Q: The target is Sigma D regulator from Gammaproteobacteria: MLDTCTIEERWSGVNDMIERWLEERQKLIVEFCAAGEDHKSAEQLHKRLQNFCQLLVDYVCAGHFEVYYQLLREAEEFKDGSANIAQGLLPELNENTSIAMEFHDQYAETDPSTPLNDLSTKLSKLGETLELRFEIEDRLIDVMHNAHKAVVASEA

The starting nanobody is: EVQLVESGGGVVQPGGSLRLSCAASGFTLSKYPMYWYRQAAGIERELIASITLTGSTSYADSVKGRFTISRDNSENTMYLQMNSLRAEDTGLYYCVKVSIDKELNYPFGDVWGQGTLVTVSS

Co-folded model of the target and the binder:
């Protein structure tokens, strides 16, 4: 019975998911910085944008379709108000996702002959958007870690 | 016009196999992460399998080792190979694409197919 798993089994699964997700976040940050560097050619810049947009969409979708849902389900099991806190953060994440997906739609399929005159401005705005997103996601992770520590300590 | 059409469902005995197809039109399937969900009667839709742009796959614990997601970019089609089917796999199976929607709903802008029914009965 999955809903009767031990706390240690649920923690291991949640922690593994978070770890893999944060590895994808790190890859996304690296490619974001690379997209903002001086490019040597239009081909190099467009390749960087394609790589970044692939990671951006993968990261954002993993949040909505895999991670946030799982964190909410686990937070409901703590019965300490964690689920209410987590659910209250979702509307900002949805608006944040809209901005990220608009960037993807604009830049994911450009070719080297397409001028990118507004890219610096769009990257700066997206950077602010991602920073806010990561702060919200880190609050979700902190809620889960603190609740789990409290439960494990009470079972020692 | 973005559309997803699932096919390949049917009636099968326990232990049997089916391959579901999700044909995409109006967009290039390989440009988006893609997902399979299922919905049994009286239960919320459950995420079954996912495939990322880089080709990484993930599965729900209930189907891991039995189901395989894949895609064929030349046919603009995603597949779900289902082996060792069980009665609890009975349900309506959907493929899903994330899309941008000017009006934000959660999940925002998703495009879903009409579903294909899988019935596993002894």
């Amino acid at each position: 019975m999955l809903d009767t798993c031990t706390i240690e089994e649920r923690w291991s699964g949640v922690n593994d998911m978070i770890e893999r997700w944060l590895e994808e976040r790190q890859k996304l940050i690296v490619e974001f910085c690379a997209a903002g560097e001086d490019h040597k050619s239009a081909e190099q810049l467009h390749k960087r944008l394609q790589n970044f947009c692939q990671l951006l969409v993968d990261y954002v979708c993993a949040g909505h379709f895999e991670v946030y849902y799982q964190l909410l389900r686990e937070a409901e099991e703590f019965k300490d108000g964690s689920a209410n806190i987590a659910q209250g953060l979702l509307p900002e994440l949805n608006e944040n996702t809209s901005i990220a997906m608009e960037f993807h739609d604009q830049y994911a399929e450009t070719d080297p002959s397409t001028p990118l005159n507004d890219l610096s401005t769009k990257l700066s705005k997206l950077g602010e958007t991602l920073e806010l997103r990561f702060e919200i996601e880190d609050r979700l992770i902190d809620v889960m870690h603190n609740a789990h520590k409290a439960v494990v300590a009470s079972e020692a | 016009e973005v559309q997803l059409v699932e096919s390949g469902g049917g009636v099968v005995q326990p232990g049997g196999s089916l391959r579901l197809s999700c044909a995409a039109s109006g967009f290039t399937l390989s440009k988006y992460p893609m997902y399979w969900y299922r919905q049994a009667a009286g239960i919320e839709r459950e995420l079954i399998a996912s495939i990322t742009l880089t080709g990484s796959t993930s599965y729900a614990d209930s189907v891991k080792g039995r189901f395989t997601i894949s895609r064929d970019n030349s046919e603009n089609t995603m597949y779900l190979q289902m082996n060792s089917l069980r009665a609890e796999d009975t349900g309506l199976y959907y493929c899903v694409k994330v899309s941008i929607d000017k009006e934000l709903n959660y999940p925002f802008g998703d495009v879903w197919g009409q579903g294909t029914l899988v019935t596993v009965s002894s």

A: All structures and binding outcomes here are predicted, and none is measured.

Q: Numbering sequentially along each chain, what do the binder substitutions P33M and D110V do?

A: Computed binding drops sharply. In the starting binder, P33 of CDR1 rests on target V57 and C61, and D110 of CDR3 on target F65. The mutant cannot be placed reliably, and either substitution could be responsible.

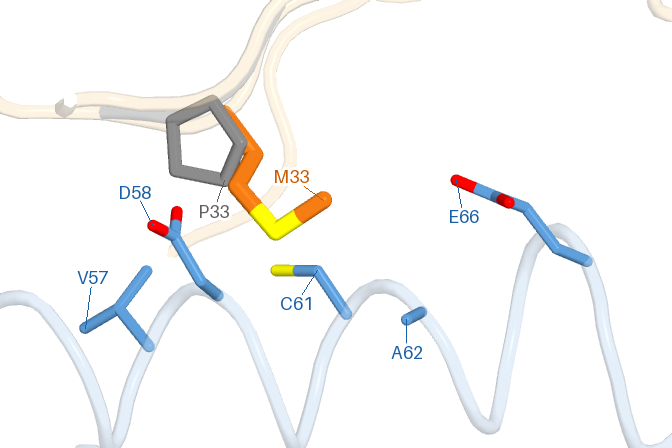
P33M near target V57, C61 and A62, with the old side chain gray, the new one orange and target residues blue. Only one of the repeated predictions is pictured each time, with dashes for its possible hydrogen bonds; only those that persist from model to model count as bonds in the text.

Q: What about F108Y in CDR3?

A: Predicted binding is essentially unchanged. The ring, now bearing a hydroxyl, trades target T97 for H64 and Y69, apparently an even exchange. The starting sequence remains the working design.

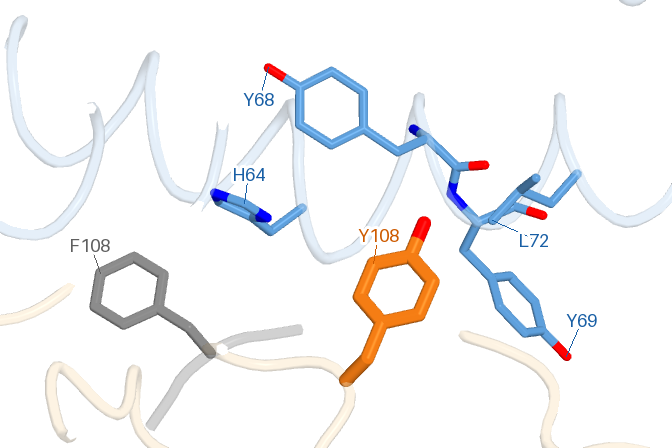
F108Y beside target H64, Y68 and Y69.

Q: And P33L with I100H and Y106T?

A: The calculation strongly disfavors this mutant and finds no dependable pose. Besides replacing the proline, it alters two CDR3 residues: I100, which lies against target M101, and Y106, which grazes target N94. Polar histidine may suit the methionine poorly, but its effect is not isolated.

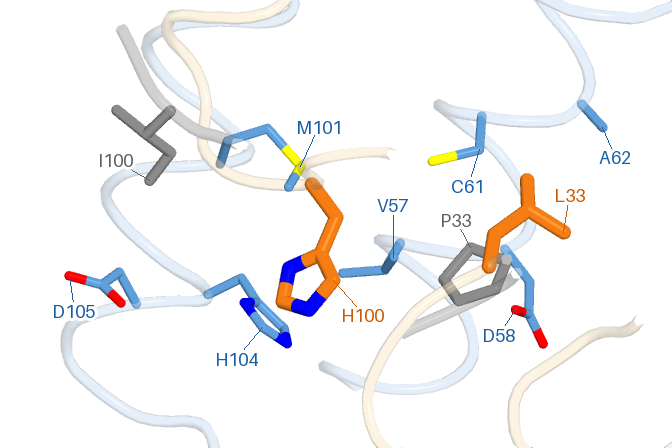
I100H and P33L near target V57, C61 and M101.

Q: What does P33I do alone?

A: It is predicted to bind far more weakly, with no clear docking position. Compact proline probably fits closely against target V57 and C61 while restraining the CDR1 backbone, a combination that branched isoleucine cannot offer.

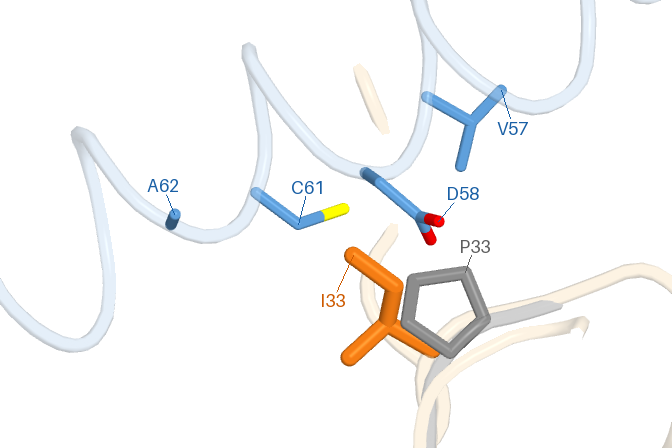
P33I beside target V57, D58 and C61.

Q: How do Y35N, T54L and Y106Q fare?

A: The modelled interaction gets much weaker, and the pose becomes uncertain. Binder Y35 in CDR1 normally covers target C61 and F65, whereas T54 in CDR2 and Y106 only brush target D58 and N94, respectively. Losing the Y35 ring is a plausible cause, though unproven.

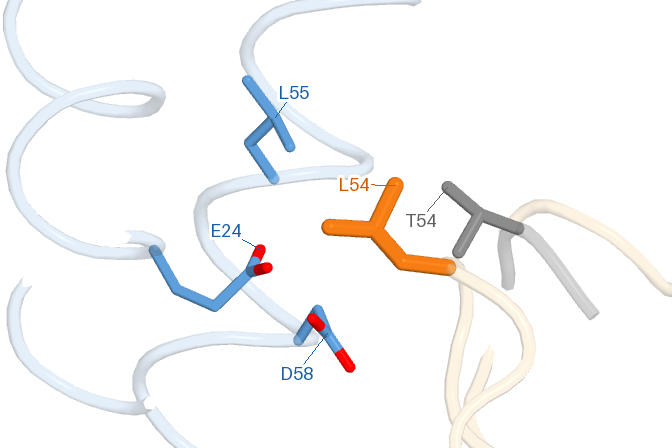
T54L near target E24, L55 and D58.

Q: What happens with I100V?

A: Computed binding goes up, and this becomes the working design. Valine keeps the hydrophobic contact with target M101 using one carbon fewer. It may fit more comfortably, but the contacts alone do not explain the gain.

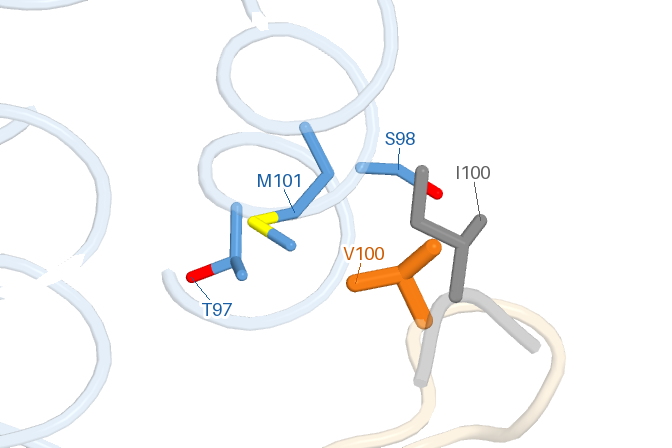
I100V beside target T97, S98 and M101.

Q: On that background, what about P33F?

A: Predicted binding is greatly reduced, and no convincing complex forms in the model. As with isoleucine, a larger hydrophobic residue fails to replace proline against target V57 and C61, suggesting that shape matters more than added nonpolar surface.

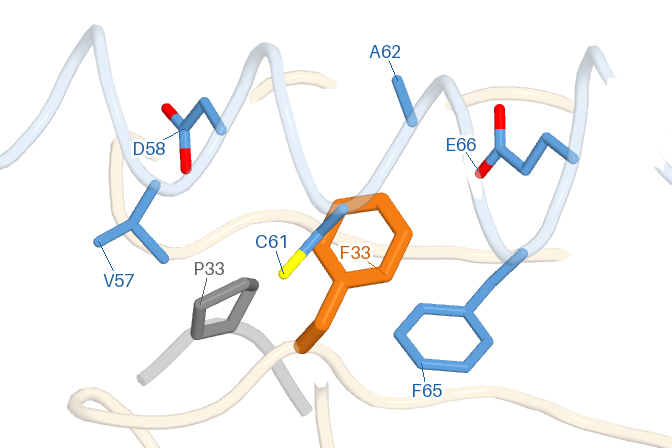
P33F near target V57, C61 and F65.

Q: And P33E, L53F and L104T together?

A: This mutant is heavily disfavored, with no trustworthy pose. In the working design, L53 of CDR2 nestles against target Q54, V57 and D58, its backbone hydrogen-bonded to D58, while L104 of CDR3 meets target N94. Putting a charge at the proline's nonpolar contact could be enough to explain the loss, but the other substitutions may contribute.

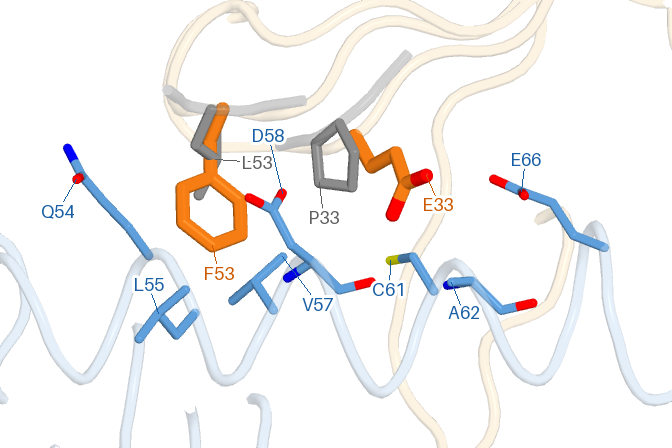
L53F and P33E near target Q54, V57, D58 and C61.

Q: What comes of T52Y with L104R?

A: The mutant is predicted to bind much more tightly, and both substitutions carry forward. In CDR2, T52 touches only target D58; tyrosine also reaches A62 and E66 on that helix and hydrogen-bonds to E66. Binder T54 gains a backbone hydrogen bond to target D58, and binder S58 a hydrogen bond to E66, although binder Y35 leaves target C61. R104 gives up target N94 without finding a steady partner, so the tyrosine seems the likelier contributor, though it is not tested alone.

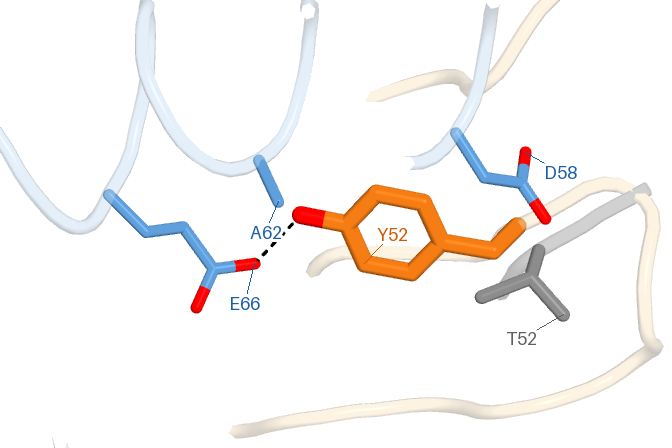
T52Y beside target D58, A62 and E66.

Q: How about Y32K, N105G and D110Y?

A: Predicted binding is improved, and all three join the working design. In CDR1, Y32 lies against target M101 and H104 and hydrogen-bonds to D105; lysine exchanges these contacts for a salt bridge with that aspartate. Binder position 110 touches target F65 either way, and binder position 105 has no lasting contact before or after. Binder K31 loses a backbone hydrogen bond to target H104. The charge pair or aromatic packing on F65 could explain the gain.

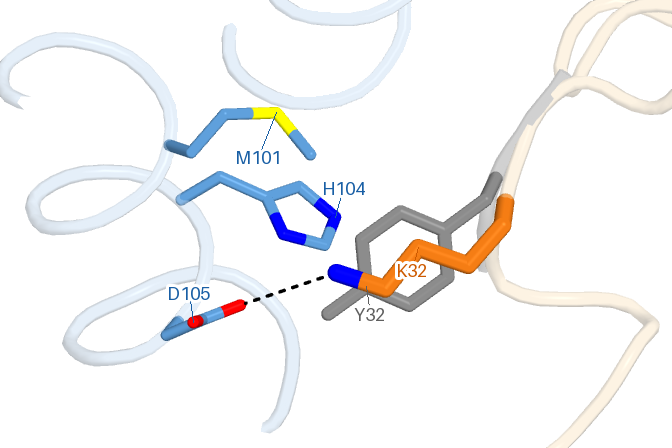
Y32K beside target M101, H104 and D105.

Q: What do K32N and P33I do?

A: Computed binding falls steeply. N32 loses the salt bridge to target D105, and I33 keeps target C61 but not V57. Binder Y37, S50 and Y52 also lose contacts with target F65, E66 and A62, respectively. New contacts from binder Y35 to target E66 and binder T54 to target Q54 apparently cannot compensate.

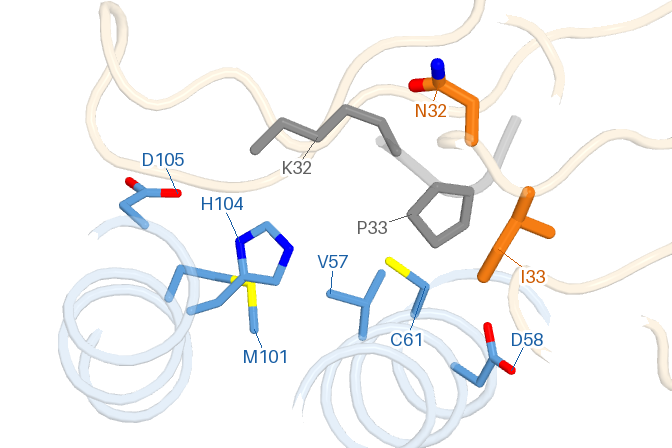
P33I and K32N near target V57, C61 and D105.

Q: And S50H, L53N and T54L, all in CDR2?

A: The modelled interaction weakens greatly, leaving no reliable pose. The working design hydrogen-bonds through S50 to target E66 and through T54 to target D58. Replacing both small hydroxyl residues with larger ones, while making position 53 polar, probably spoils the loop's fit.

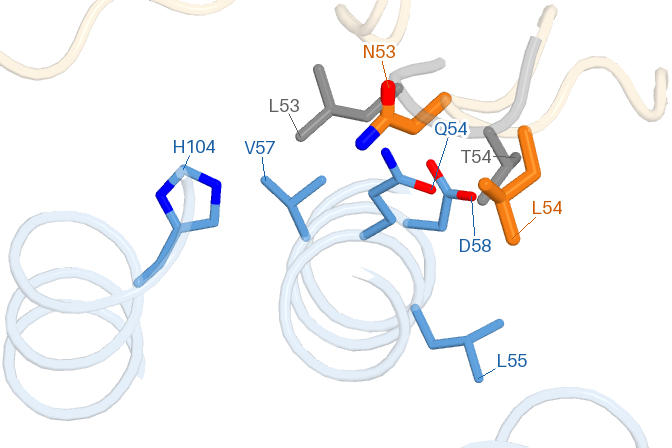
L53N and T54L near target Q54, V57 and D58.

Q: What about F108Y with Y110D?

A: Computed binding stays about level, so the working design is kept. The pose shifts: Y108 only skims target F65, where F108 contacts target H64, N94 and T97, and D110 lets go of F65. Binder K31, K32 and Y37 lose contacts with target E109, D105 and F65, respectively. Binder T54 gains target Q54 and L55, while binder K64 nears the like-charged target R20. These changes do not readily explain the even result.

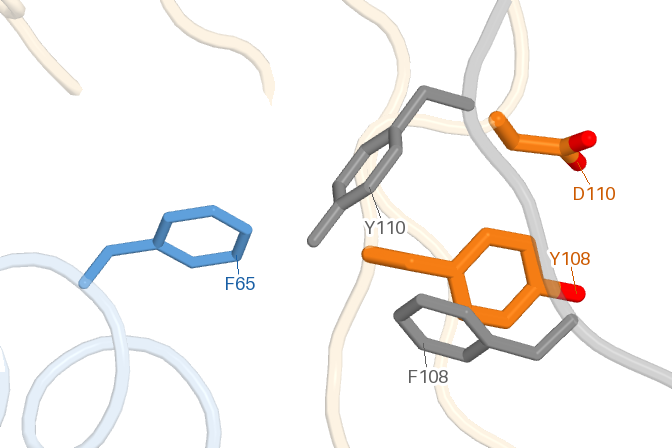
F108Y and Y110D with target F65.

Q: How does K31E with L53W fare?

A: Far weaker binding is predicted, with no settled placement. Binder K31 in CDR1 forms a salt bridge with target E109, which glutamate would likely repel, and tryptophan may crowd the leucine's site at target Q54, V57 and D58. The two effects cannot be separated.

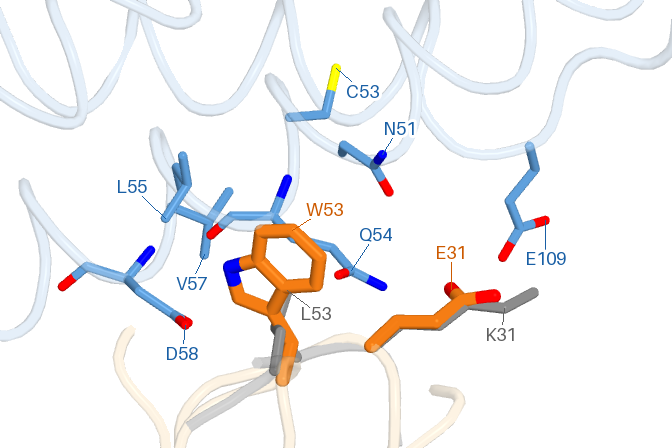
L53W and K31E near target Q54, V57, D58 and E109.

Q: And Y35W with V98W?

A: The calculation disfavors the pair by a wide margin and cannot dock it confidently. Binder Y35 and V98, the latter in CDR3, both press on target F65, and V98 also meets target C61. Two tryptophans probably overfill that space.

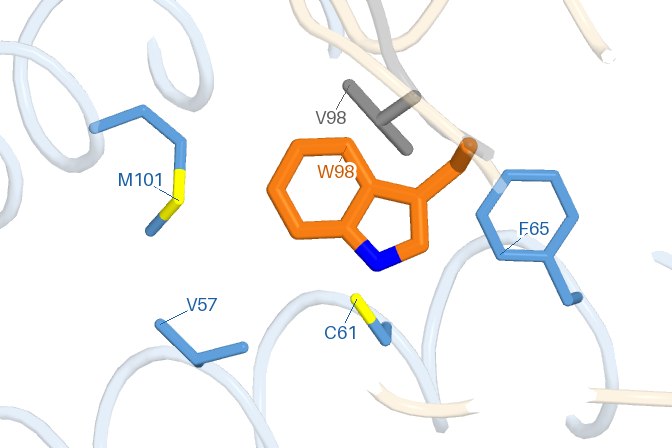
V98W near target V57, C61, F65 and M101.

Q: Which design ranks highest overall?

A: The one carrying Y32K, T52Y, I100V, L104R, N105G and D110Y, which has a confidently modelled interface and is predicted to bind far more tightly than the start: EVQLVESGGGVVQPGGSLRLSCAASGFTLSKKPMYWYRQAAGIERELIASIYLTGSTSYADSVKGRFTISRDNSENTMYLQMNSLRAEDTGLYYCVKVSVDKERGYPFGYVWGQGTLVTVSS

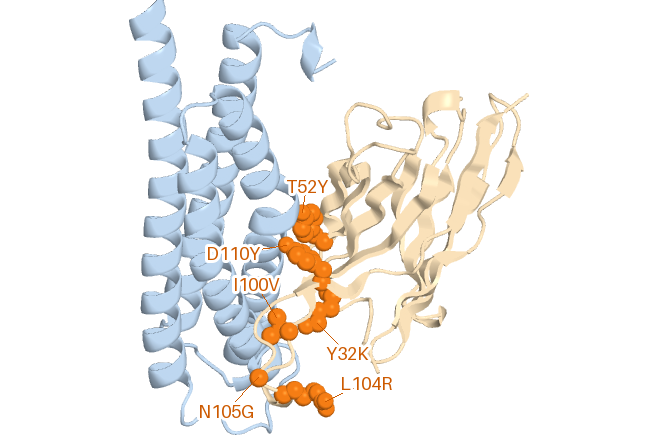
The final complex, with the target pale blue, the binder pale orange and side chains that differ from the start as orange spheres.

Q: What does this target want from a binder?

A: The predictions favor a snug nonpolar core, with compact binder residues P33, V98 and V100 against target V57, C61 and M101. Binder Y35, Y37 and Y110 gather around target F65, and binder L53 covers target V57.

Around that core, they favor partners for the target's acidic residues: lysines at binder positions 31 and 32 for E109 and D105, threonine at 54 for D58, and serines at 50 and 58 plus tyrosine at 52 for E66. Several of these preferences rest on modelled contacts and combined substitutions. Binder position 108 accepts phenylalanine or tyrosine.

Above all, the predictions argue against replacing binder P33. Less directly, they also argue against extra bulk at 35, 53 and 98, removing the lysine charges, and giving up the small hydrogen-bonding residues of CDR2.